Reading a nanobody interface on a Rhizobacter Roadblock/LAMTOR2 protein

The target is a Roadblock/LAMTOR2 domain-containing protein from an unclassified Rhizobacter, possibly just one domain of it: MKSEPVARRLNDLMDQPGITGCALVDTDTGLIWLSSGQVPDDRIWEAAVSYWRLHRRQHAEFAGLGPLGAAVMYHERGVLAVLPCCSDPDILMVSLGEHRGVDWLAWQKRVREFGRFVQLHGRS

The starting nanobody is: DVQLQASGGGSVQAGGSLRLSCVASQNVSDFYSLGWYRQVPGSQRERVALIFLGLTRYAGSVEGRFTISRDNAKNSIYLQMNNLKPEDSAVYYCRAVGRGVYWGQGTQVTVSS

The site includes the target's strand residues Trp33, Leu34 and Ile91, helix residues Ser3, Val6 and Val118, a loop carrying Asp88 and Pro89, and the tail ending at Ser124. The nanobody's CDR2 covers the hydrophobic part, while its Arg47 and Arg95 form salt bridges with target Asp26 and Asp88, respectively. Numbering is sequential along each chain, not by an antibody scheme.

All structures and outcomes here are computed, and none is measured. Every mutation is in the binder, and each design is compared with the template, meaning the best design so far.

The first design changes phenylalanine 31 to tryptophan, serine 33 to glycine and glycine 54 to leucine. It ranks far lower and has no reliable pose. All three original residues only graze the target, so lost contacts explain little. Extra bulk or altered loop flexibility could be responsible.

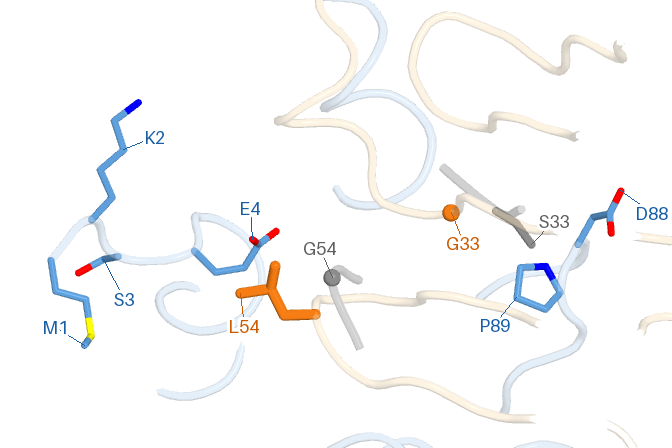
Glycine 54 to leucine and serine 33 to glycine, with old side chains in gray, new ones in orange and target residues, including Lys2, Ser3, Asp88 and Pro89, in blue. Throughout, dashed lines are the polar contacts of just the one model drawn; the discussion ignores those that don't recur across predictions.

Changing aspartate 30 to tryptophan, phenylalanine 31 to aspartate and arginine 57 to isoleucine comes out behind in the prediction, with an uncertain binding mode. Arg57 lies against target Leu31 and Trp33 and hydrogen bonds to the target's Ile32 backbone. Isoleucine's side chain cannot make that bond, though the CDR1 mutations near target Arg123 may also contribute.

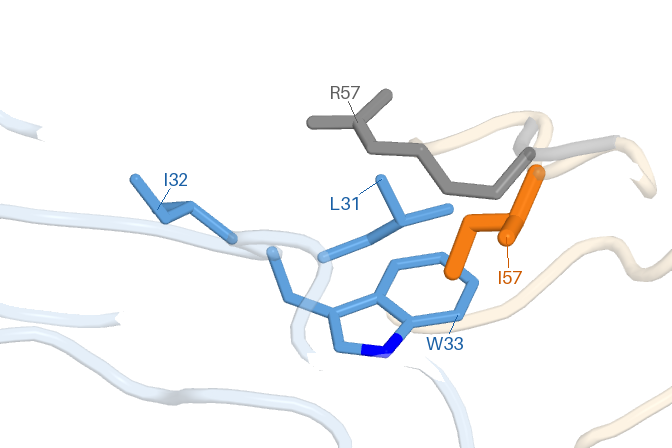
Arginine 57 to isoleucine, overlaid on the template's pose, near target Leu31, Ile32 and Trp33.

Glycine 54 to isoleucine, on its own, is strongly disfavored by the calculation. Gly54 sits in CDR2, just brushing target Lys2 and Ser3, and the mutant finds no convincing placement. The loop probably needs either glycine's small size or its unusual backbone freedom.

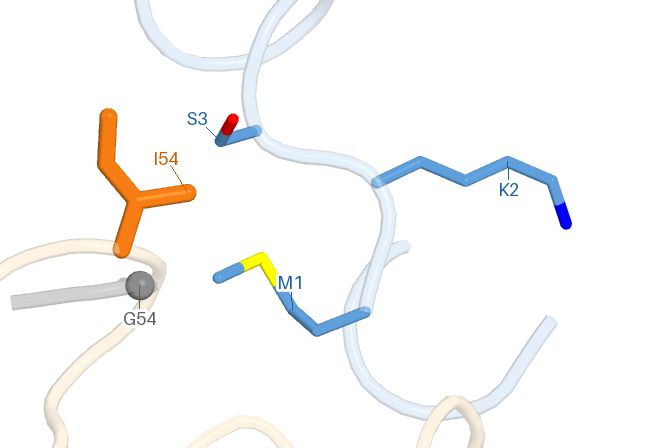
Glycine 54 to isoleucine beside target Met1, Lys2 and Ser3.

A design with leucine 34 to arginine, leucine 53 to histidine and arginine 57 to valine is inferior by the score and has no dependable pose. Binder Leu53 nestles against target Val6 and Leu34, which may suit polar histidine less well. Valine gives up the Arg57 hydrogen bond, and the new arginine puts charge at a normally inward-facing position with no steady target contact. Their effects cannot be separated.

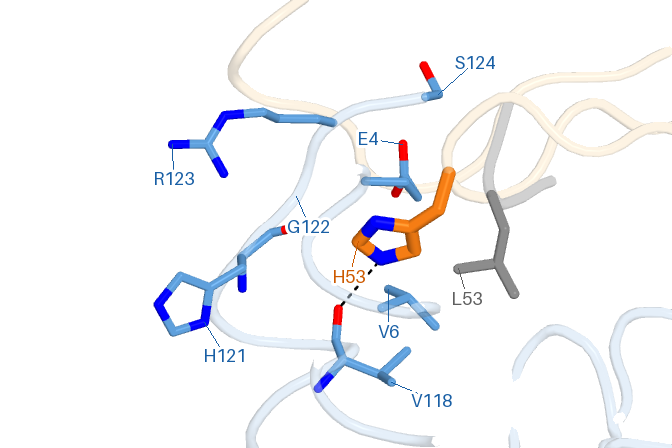
Leucine 53 to histidine, with target Val6, Val118 and His121 through Ser124.

Isoleucine 51 to tyrosine ranks lower. Ile51 has no consistent contact with the target and the mutant's pose is unresolved, so contacts offer no explanation. A large ring might disturb the packing that supports CDR2.

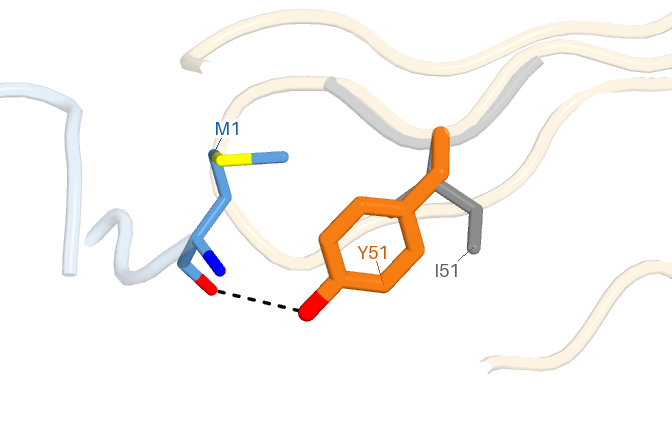
Isoleucine 51 to tyrosine near target Met1.

Phenylalanine 31 to leucine together with leucine 50 to phenylalanine falls far behind in the prediction, leaving no trustworthy complex. Binder Phe31 hardly reaches the target, whereas Leu50 rests on target Trp33 and Pro89. A rigid ring may fit that spot poorly, although this pair does not isolate it.

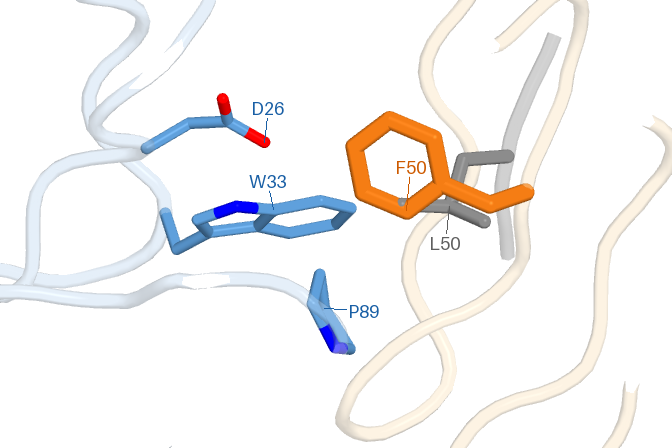
Leucine 50 to phenylalanine, with target Asp26, Trp33 and Pro89.

Combining tyrosine 32 to glycine, leucine 55 to tyrosine and arginine 57 to proline is expected to reduce affinity sharply. No clear pose emerges. Glycine removes a side chain that hydrogen bonds to the backbone of target Ser87 and Asp88 and leans on target Gln119 and Arg123. Tyrosine enlarges the residue covering target Trp33 and Leu34, and proline may distort the strand while losing arginine's contacts. Any of these could be costly.

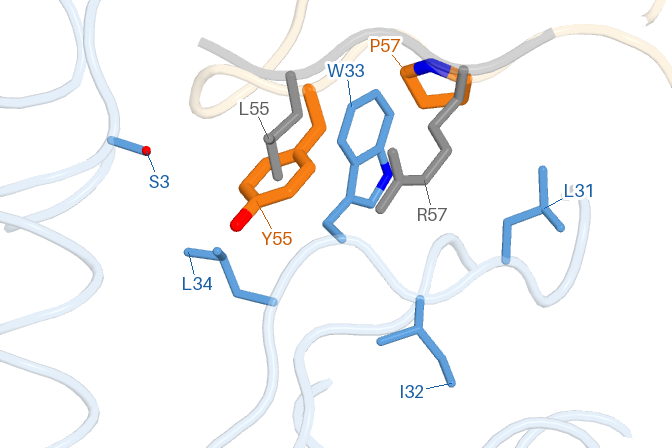
Leucine 55 to tyrosine and arginine 57 to proline, overlaid on the template's pose, beside target Leu31 through Leu34.

The single mutation leucine 50 to glutamate is far inferior by the score, and the model cannot place it with confidence. The likely problem is a carboxylate where leucine covers target Trp33 and Pro89. Burying a charge costs its hydration, and nearby target Asp26 is also negative.

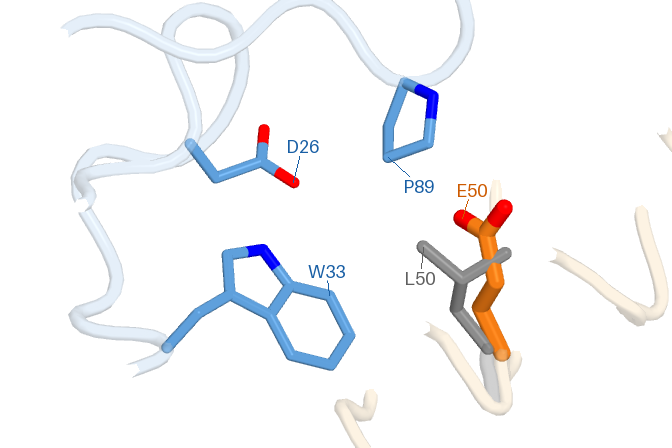
Glutamate replacing leucine 50, overlaid on the template's pose, near target Asp26, Trp33 and Pro89.

Glycine 54 to phenylalanine plus arginine 99 to tyrosine is disfavored by the calculation, again without a settled pose. Replacing Arg99 removes a positive charge close to target Arg123, which could help in principle. Any benefit may be outweighed by the loss of Gly54, as the isoleucine result would suggest.

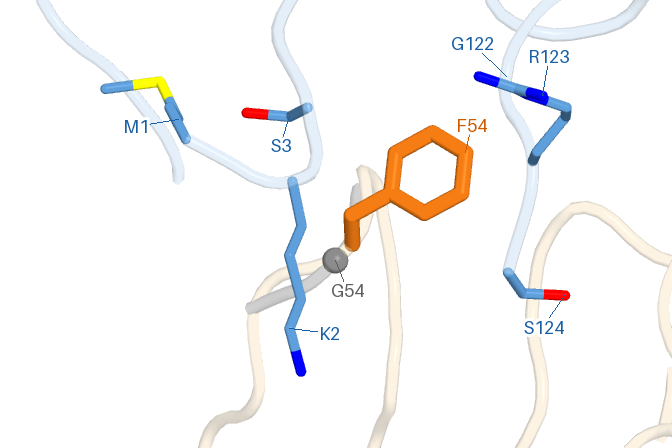
Glycine 54 to phenylalanine, with target Met1 through Ser3 and Gly122 through Ser124.

Phenylalanine 52 to methionine with valine 97 to threonine comes out ahead in the prediction and becomes the template. Methionine keeps the packing on target Trp33, Pro89 and Ile91 but loses Val118. Threonine, similar in shape to valine, still rests on target Asp88 and adds a hydrogen bond to its backbone. Elsewhere, the backbones of binder Val28 and Phe31 gain hydrogen bonds to target Ser124, and binder Tyr32 reaches target Cys86. The added polar contacts may explain the gain, but neither mutation can take sole credit.

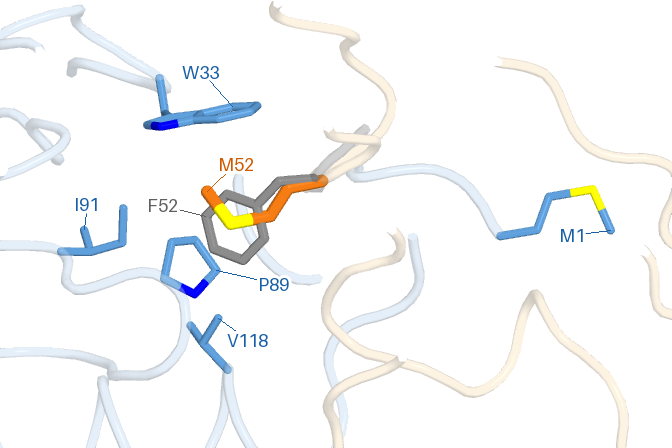
Phenylalanine 52 to methionine among target Trp33, Pro89, Ile91 and Val118.

On this template, tyrosine 32 to arginine, leucine 50 to valine and glycine 98 to leucine together rank much lower, with no credible pose. Tyr32 now packs against target Cys86, Pro89, Val118 and Gln119, a largely nonpolar setting that may not suit arginine. Valine shortens the side chain reaching target Trp33, while Gly98 only skims target Gln119. The cause could lie with any of them.

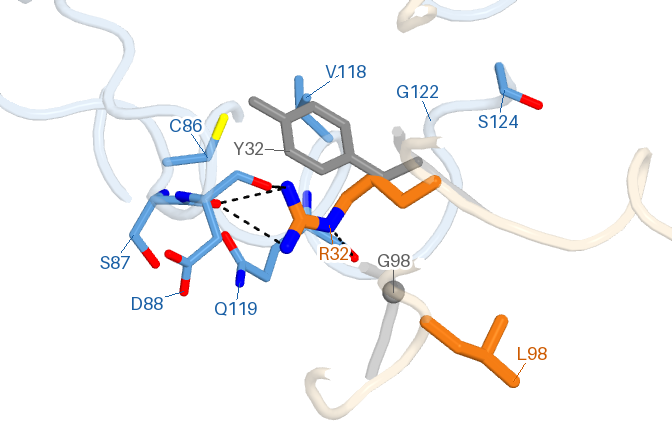
Tyrosine 32 to arginine and glycine 98 to leucine, with target Cys86, Asp88, Val118 and Gln119.

Pairing tyrosine 32 to phenylalanine with arginine 57 to alanine is predicted to reduce affinity greatly, and the pose becomes uncertain. Each removes a side-chain hydrogen bond to the target backbone, Tyr32's at Pro89 and Arg57's at Ile32. Alanine is also probably too short to cover target Trp33.

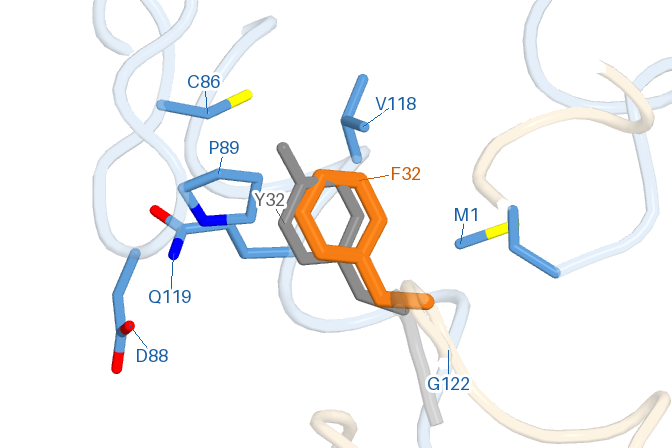
Tyrosine 32 to phenylalanine near target Cys86, Pro89, Val118 and Gln119.

The design carrying leucine 50 to phenylalanine, leucine 55 to isoleucine and glycine 98 to threonine ends up far behind in the prediction and lacks a firm pose. Both leucines lie on target Trp33, and both replacements are hydrophobic, so shape may matter as well as polarity. An effect of threonine in CDR3 cannot be excluded.

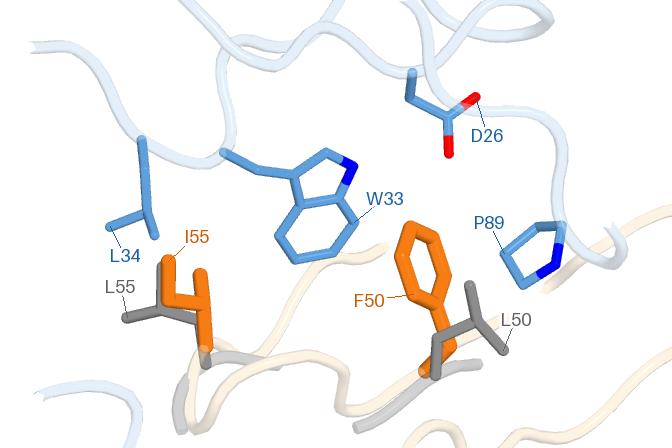
Leucine 50 to phenylalanine and leucine 55 to isoleucine, with target Asp26, Trp33, Leu34 and Pro89.

Tyrosine 32 to phenylalanine alone ranks lower. The ring keeps its packing and adds target Asp88 and Gly122, but the hydrogen bond to the target's Pro89 backbone disappears. Binder Arg95 also loses its packing and hydrogen bond at target Asp88. Although CDR2 picks up contacts with target Leu34 and Arg123, the hydroxyl appears to be worth more in this template.

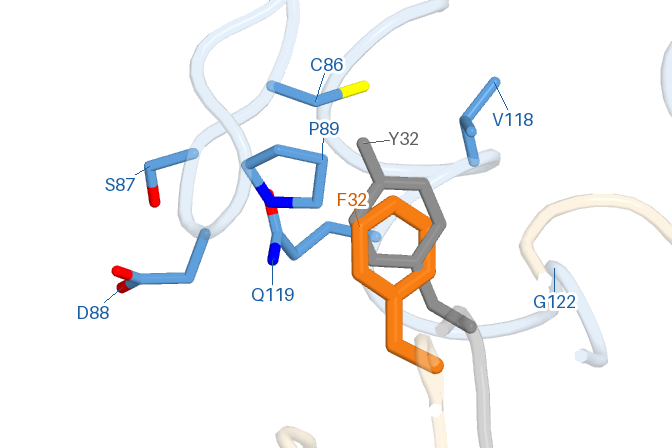
Tyrosine 32 to phenylalanine, with target Cys86 through Pro89, Val118, Gln119 and Gly122.

Serine 33 to threonine, methionine 52 to phenylalanine and glycine 98 to leucine make a design that is far superior by the score, and all three carry forward. The restored phenylalanine regains target Val118. Threonine loses serine's hydrogen bond to the target's Asp88 backbone, and leucine makes no steady target contact. Meanwhile, binder Tyr32 leaves target Cys86 and Pro89 and pairs backbone to backbone with target Ser124, and binder Leu53 does likewise with target Ser3 and Arg123. This rearrangement may underlie the gain, though no individual mutation is isolated.

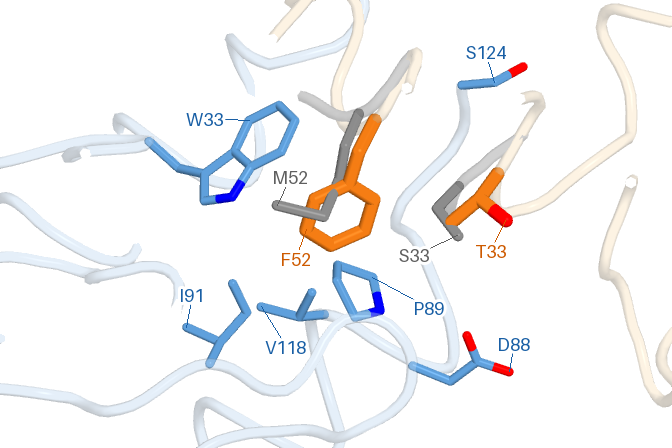
Methionine 52 to phenylalanine and serine 33 to threonine, with target Trp33, Asp88, Pro89, Ile91, Val118 and Ser124.

Phenylalanine 52 to tryptophan is favored by the calculation and is kept. It touches the same target residues, Trp33, Pro89, Ile91 and Val118, while binder Gly54 loses a backbone hydrogen bond with target Arg123. The contacts alone do not explain the improvement, but the larger ring plausibly fills this hydrophobic patch more completely.

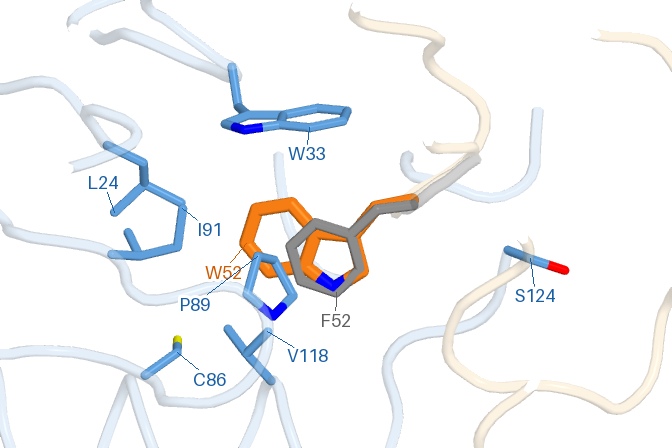
Phenylalanine 52 to tryptophan amid target Leu24, Trp33, Pro89, Ile91 and Val118.

That design is the best overall, ranking far above the start with a confidently predicted interface. It differs from the start at Thr33, Trp52, Thr97 and Leu98: DVQLQASGGGSVQAGGSLRLSCVASQNVSDFYTLGWYRQVPGSQRERVALIWLGLTRYAGSVEGRFTISRDNAKNSIYLQMNNLKPEDSAVYYCRATLRGVYWGQGTQVTVSS

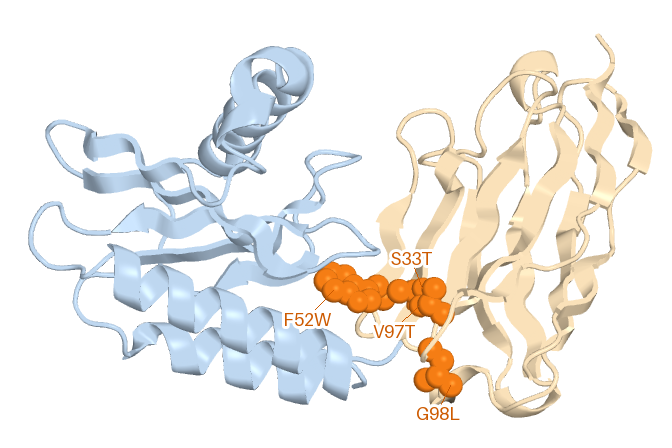
The final complex, with the target pale blue, the binder pale orange and side chains that differ from the start as orange spheres.

For this target, the predictions favor a hydrophobic CDR2 built around target Trp33. Binder position 52 does best with a large aromatic, flanked by leucines at 50 and 55, while Leu53 covers target Val6 and pairs with the backbone of target Ser3 and Arg123. Around that core, binder Arg47 and Arg95 meet target Asp26 and Asp88, though neither is mutated here. Binder Arg57 bonds to the target's Ile32 and Trp33 backbone, and every design replacing it ranks lower, always with other mutations present.

Tyrosine is preferred at binder position 32, where it ends up packing on target Val118, Gln119 and Gly122. The backbones of CDR1 and CDR2 hold target Ser124, an arrangement that could differ if the natural chain continues past it. The clearest things to avoid, by these predictions, are a negative charge at binder position 50, a bulky replacement for Gly54 and a tyrosine at 51.